Shaping a minibinder for an HxlR-type helix-turn-helix protein

How does a small helical protein grip a surface where long, positively charged side chains sit beside nonpolar ones and a proline-rich loop? That is the problem posed by this site on an HTH hxlR-type domain-containing protein from Bacteroidota.

The target sequence is: MKSTTPENTKEKTDCAVTFCMAQIGGKWKPIILFRISKGTNRFTGLLKEISGINRQMLSKQLKELEKSGILERKLFPEIPPRVEYSLTPFGKSLLSVIQSMNRWGIKHQTKKKTKSAQSTNQLPLFD

The starting binder, 88 residues long, is: SIEEAMRLLDELAETDGSFARPARRVKRYLEELKRAKDKRRKRRIYRKIWRVLEVLFRMAEAMGNKRGLELVKDIFATLINFYELEFQ

Structure prediction before any mutation:
Amino acid sequence: MKSTTPENTKEKTDCAVTFCMAQIGGKWKPIILFRISKGTNRFTGLLKEISGINRQMLSKQLKELEKSGILERKLFPEIPPRVEYSLTPFGKSLLSVIQSMNRWGIKHQTKKKTKSAQSTNQLPLFD
Amino acid sequence: SIEEAMRLLDELAETDGSFARPARRVKRYLEELKRAKDKRRKRRIYRKIWRVLEVLFRMAEAMGNKRGLELVKDIFATLINFYELEFQ
């Protein structure tokens, strides 16, 4: 019989979404993976495209994604050398999840923007 | 940053003594880089750094020094990111 301390966590009552959050949870990782999947595969490109992320945070996130086996880092020893990030097979298996997040966001973010604009610029119609 | 690259070079030298001289050479180039004022001189210094880092990379590979190889890759990534922000 279980007891006096609730040592059960949300993980025990959650489905496998908990495992997914361990891989890509947080503000930045899904956004980073989306941009990489669309062809932005260099640090400076990601830094420019992802609003609000700073250099230290992007570096940390990329290292974590590499350590978890989602990204790999490729060094090209030309002059000057370059580094590119690409999805591993494990990382590619997450693309349908990331794409679903994007589709949901597209569908719903416009509704919030339109509602704000309506309260400012439009009168309701009786229809 | 340049200071993070210097710390990684010290750590690399600790993995095997054969890295010590090339690592010190890269650190001297990084000090020169901090003092350089114009982009042409910085590019020349970076080219020297890239050549020594490539040697360190091949050395770590040949030795099978997995920790050393990771450190060299991190030094490359650190400096490439800094280089690209400045020259792109």

Every structure and binding effect described here is a computed estimate, and none has been tested in the laboratory.

At the start, the binder's third helix sets W50 against target loop residues P80 and P81, and F57 against target strand residue L75. Its fourth helix supplies the other contacts, including salt bridges from D74 to target R73 and from E84 to target R42. Mutations are always in the binder. Each mutant is made from, and compared with, the incumbent, the best design so far.

Is I80Y+E84K a neutral change as far as binding goes?

Prediction: No, it's detrimental. In the incumbent's fourth helix, I80 rests against target P81 and R82, while E84 pairs with target R42 and hydrogen bonds to target T44. The mutant cannot be placed reliably on the target, so its contacts are unknown. The bulkier ring, the reversed charge or both could be responsible. The starting design stays.

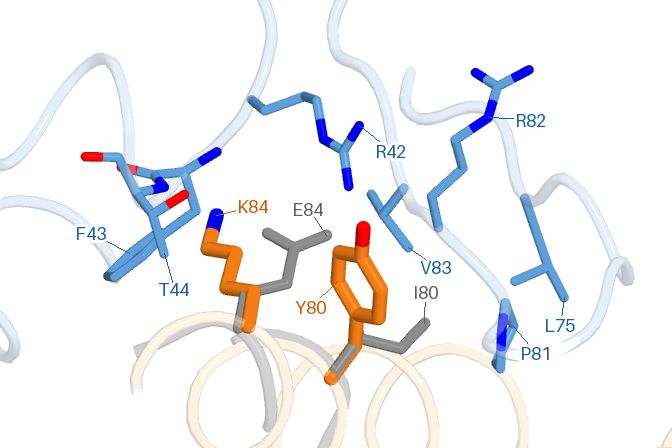
I80Y+E84K laid onto the earlier design's pose near target R42, T44, P81 and R82, with old side chains gray, new ones orange and target residues blue. The close-ups each come from a single predicted structure, whose polar contacts are dashed; some don't hold up in repeat predictions, and the text doesn't count them.

Could you give me your best estimate of whether A77T strengthens, weakens or preserves binding to the target?

Prediction: Strengthens it greatly, by this estimate. Binder A77, in the fourth helix, lies against target strand residue R73. Threonine keeps that contact and adds a hydrogen bond, which alanine's methyl group cannot offer. Salt bridges also appear from binder E70 to target R73 and from binder D74 to target K63, suggesting that the small polar side chain settles this whole stretch of helix. This mutant becomes the incumbent.

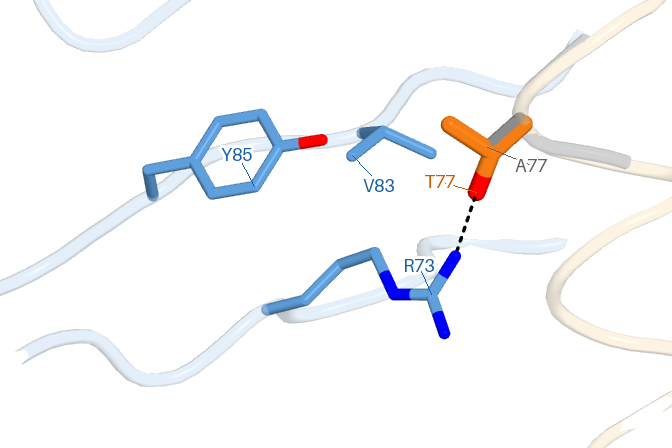
A77T beside target R73, V83 and Y85.

Up, down, or flat: binding after R47T+F57L?

Prediction: Up. Both positions are in the third helix. Binder R47 leans on target I79, which the shorter threonine only grazes. Leucine at 57 keeps the phenylalanine's contact with target L75 and also reaches target P77. A branched aliphatic side chain may fit this nonpolar patch better than a flat ring, though neither mutation is tested alone. Both are carried forward.

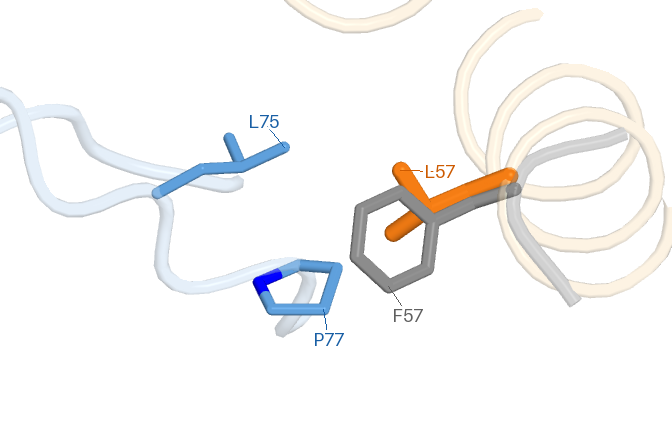
F57L beside target L75 and P77.

Is N81W neutral for binding?

Prediction: No, it's detrimental. Binder N81, in the fourth helix, sits against target F43. Tryptophan touches both F43 and target S59, and binder T77 gains contact with target V83, but a salt bridge that the incumbent makes from E70 to target K63 is lost. The large ring may nudge the helix away from its preferred seat. The incumbent stands.

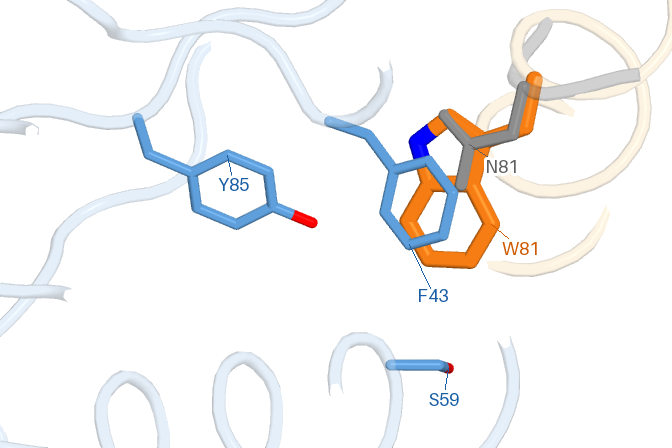
N81W with target F43, S59 and Y85.

By your best estimate, does T47L+D74Q strengthen, weaken or preserve binding?

Prediction: Weakens it greatly. Binder position 47 only brushes target I79, whether threonine or leucine. Binder D74, however, bridges target K63 and R73, whereas uncharged glutamine hardly reaches R73, and the link from binder E70 to target K63 disappears too. Losing the carboxylate is the likelier cause, although the pair does not isolate it. Neither mutation is kept.

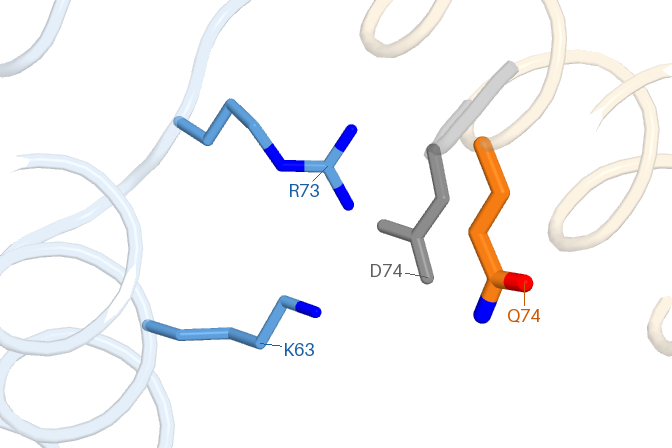
D74Q facing target K63 and R73.

Up, down, or flat: binding after W50M?

Prediction: Far down. From the third helix, the incumbent's W50 spans target loop residues I79 and P81, and methionine retains only P81. Binder F76 also loses target P81, while binder I80 picks up target V83. The broad, rigid indole probably covers this loop in a way that a thin, flexible chain cannot. Tryptophan stays.

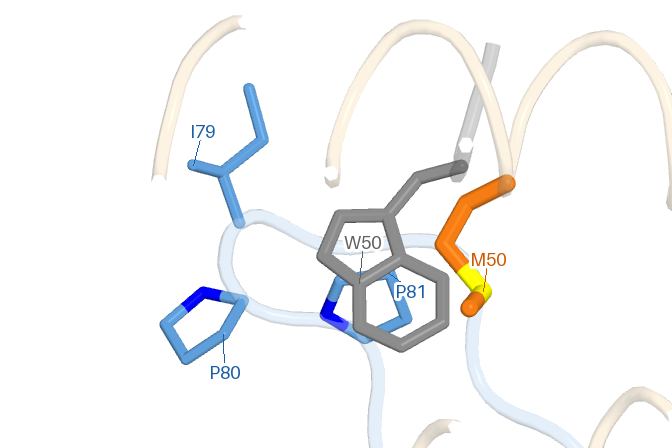
W50M at target I79, P80 and P81.

Is A13V+E70K+F76A a neutral change as far as binding goes?

Prediction: No, it's detrimental. Position 13, in the binder's first helix, has no lasting target contact either way. In the fourth helix, E70K trades a salt bridge with target K63 for a lysine that skims target R73. F76A keeps target L75 but gives up target P81. Binder L57 also loses target L75, and binder D74 its bridge to target K63. Both charge pairing and nonpolar packing suffer, so the blame cannot be divided. The incumbent is unchanged.

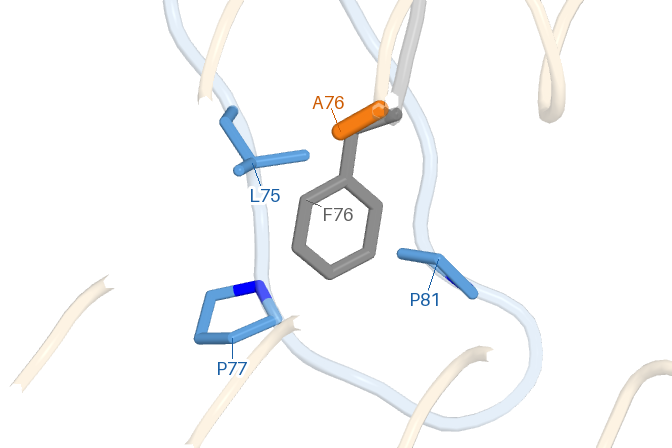
F76A near target L75, P77 and P81.

Would you estimate that R21E+I80A strengthens, weakens or preserves binding?

Prediction: Roughly preserves it. Position 21, in the binder's second helix, makes no persistent target contact before or after. Alanine at 80 still meets target P81 but loses target R82. Meanwhile binder F76 gains packing against target P77, and binder E84 against target T44, which may compensate. With no clear gain, the incumbent stays.

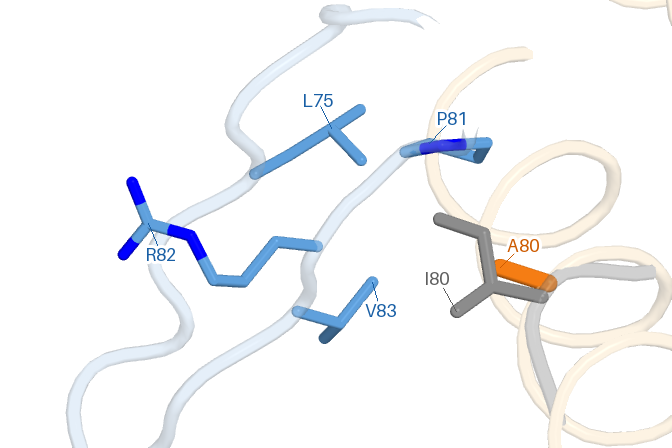
I80A near target L75, P81, R82 and V83.

Up, down, or flat: binding after I80T?

Prediction: Flat. Threonine, branched like isoleucine, keeps target P81 and R82 and adds target V83. Binder E54 and F76 gain contact with target P77, and binder K73 with target L75, yet these additions bring no clear benefit. Binder position 80 seems to tolerate smaller side chains, even a polar one. Isoleucine is retained.

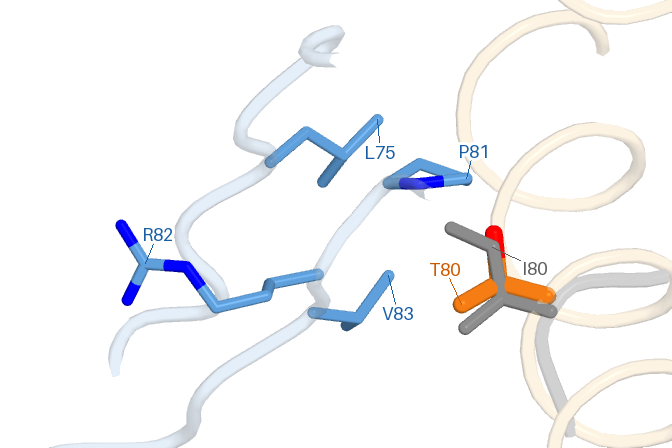
I80T near target L75, P81, R82 and V83.

Is E84K on its own neutral for binding?

Prediction: No, it's strongly detrimental. Glutamate forms a salt bridge with target R42 and a hydrogen bond with target T44. Lysine still touches T44 but makes neither bond, and it puts a positive charge beside the arginine. Turning attraction into repulsion is the likely cause, and may also have contributed in I80Y+E84K. Glutamate stays.

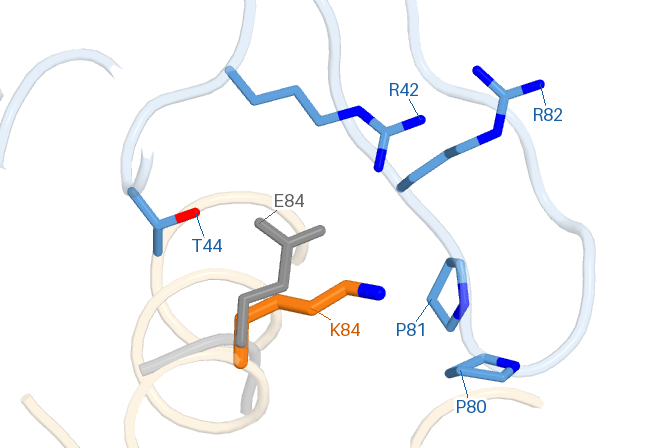
E84K with target R42, T44 and R82.

Could you estimate whether L85H strengthens, weakens or preserves binding?

Prediction: Weakens, by this estimate. Near the end of the fourth helix, binder L85 nestles against target helix residues T44 and R55, and histidine keeps only R55. Leucine plausibly fits the carbon-rich parts of those side chains better than a polar ring does. The mutation is dropped.

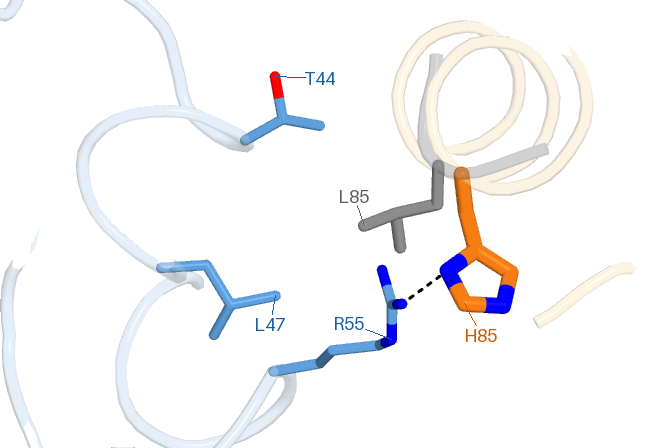
L85H beside target T44, L47 and R55.

Up, down, or flat: binding after D74T+F76Y+F82N?

Prediction: Down. Among these fourth-helix mutations, tyrosine at 76 preserves the contacts with target L75 and P81, and asparagine at 82 turns a glancing contact with target R55 into a hydrogen bond. Binder W50 gains target P80, and binder I80 gains target V83. But threonine at 74 forfeits the salt bridges to target K63 and R73, and binder E70 loses its bridge to K63. The lost charge pairs probably outweigh the additions. The incumbent holds.

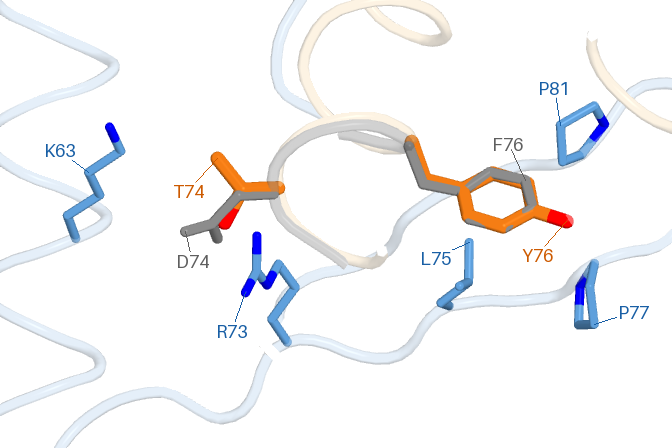
D74T and F76Y with target K63, R73, L75 and P81.

Is K73R a neutral change as far as binding goes?

Prediction: Yes, about neutral. The binder's K73, in the fourth helix, has only faint contact with target R73 and L75. Arginine forms a salt bridge with target E66 and a hydrogen bond to the backbone of target R73, and binder T77 gains packing on that same residue. The new arginine also sits near target R73's positive charge, so attraction and repulsion may cancel. Lysine is retained.

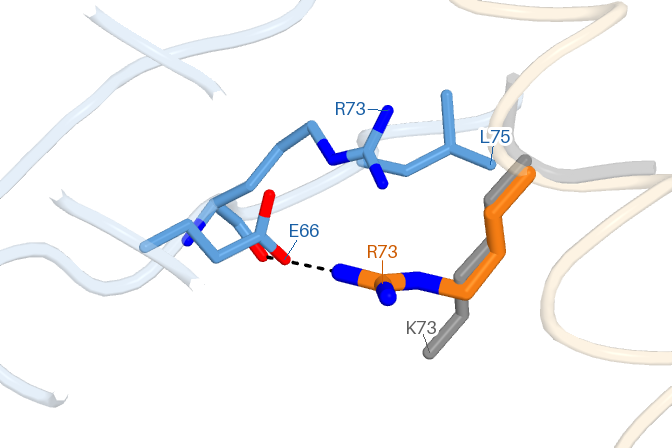
Binder K73R beside target E66, R73 and L75.

What is your best estimate: does E54D+D74E+I80R strengthen, weaken or preserve binding?

Prediction: Weakens it greatly. The binder adopts a different pose. Its third-helix E54 only grazes target P77, whereas D54 pairs with target R73 and touches target L75. Glutamate at 74 keeps the charge but loses the bridges to target K63 and R73, finding no steady partner. Arginine at 80 leaves target P81 and R82 for target P77 and I79, hydrogen bonding to the P77 backbone. The new arrangement seems a poor substitute, but no single mutation can be blamed. None is kept.

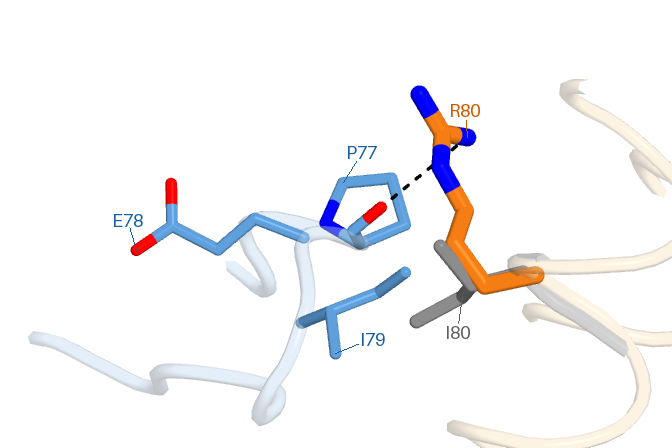
I80R near target P77, E78 and I79, with the old binder laid onto the new pose.

Up, down, or flat: binding after K73Y+T77D+F82E?

Prediction: Far down. Tyrosine at 73 lies against target R73 and L75, which lysine scarcely reaches. Aspartate at 77 replaces threonine's hydrogen bond to target R73 with a salt bridge, touches target V83 and hydrogen bonds to target Y85. Glutamate at 82 turns a marginal contact with target R55 into a salt bridge. These contacts do not explain the loss, though stripping water from the new carboxylates could be a hidden cost. The incumbent remains.

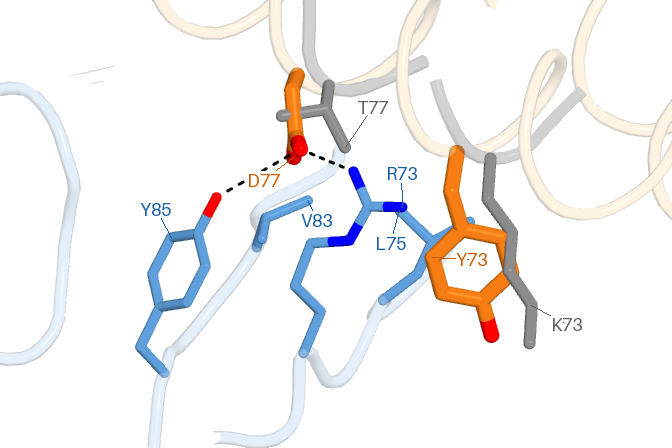
K73Y and T77D with target R73, L75, V83 and Y85.

Is E54I+N81Q+F82K neutral for binding?

Prediction: No, it's beneficial. Where binder E54 only skims target P77, isoleucine settles against target P77 and I79, and binder W50 gains target P80. Glutamine at 81 keeps the contact with target F43, while lysine at 82 gives up phenylalanine's faint touch on target R55. Better nonpolar coverage of the loop is a plausible reason, but the credit belongs to the mutations as a set. All are carried forward.

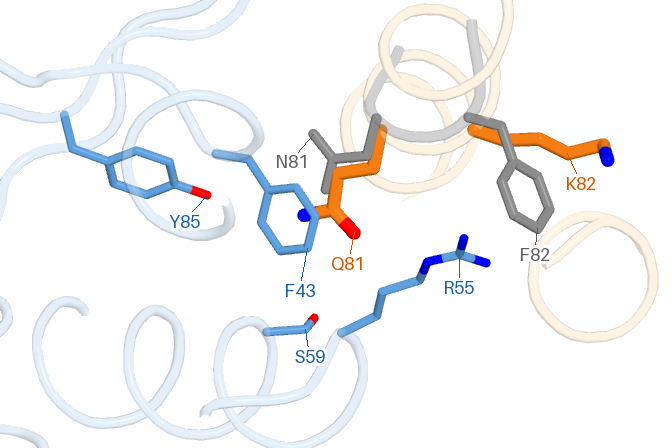
N81Q and F82K near target F43, R55, S59 and Y85.

The best design overall carries R47T+E54I+F57L+A77T+N81Q+F82K. It is predicted to bind far better than the start, and its interface is modeled with confidence.

Its sequence is: SIEEAMRLLDELAETDGSFARPARRVKRYLEELKRAKDKRRKRRIYTKIWRVLIVLLRMAEAMGNKRGLELVKDIFTTLIQKYELEFQ

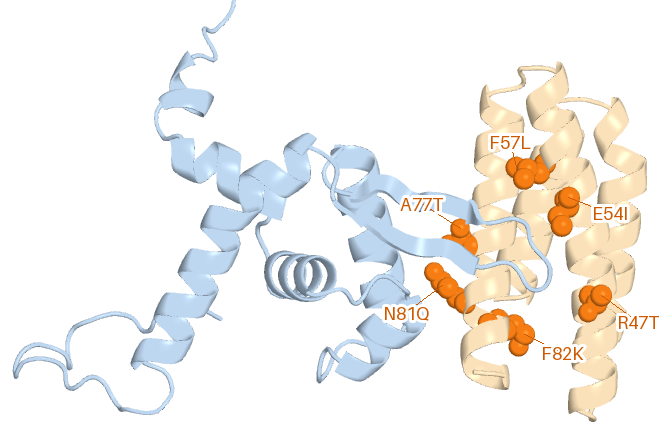
The whole final complex, with the target pale blue, the binder pale orange and side chains that differ from the start as orange spheres.

What does this target want from a binder?

The predictions favor acidic side chains at particular places opposite its positive charges: binder E70 and D74 facing target K63 and R73, and binder E84 facing target R42. They also favor a small hydrogen-bonding threonine at binder position 77, against target R73. Over target L75 and the loop from P77 to P81, they favor nonpolar cover, most clearly from binder W50, with I54, L57 and F76 supported only by combined mutations. Binder L85 suits target T44 and R55, and a modest amide at binder position 81 suits target F43. Binder position 80 tolerates alanine or threonine, and position 73 takes lysine or arginine.

The predictions argue against reversing the binder's charge at 84, replacing its tryptophan at 50 with methionine, or placing tryptophan at 81 or histidine at 85. Every mutant that replaces binder D74 or enlarges binder I80 also fares worse, though always alongside other mutations. Extra contacts alone are an unreliable guide, since several mutants gain them with no improvement in predicted binding.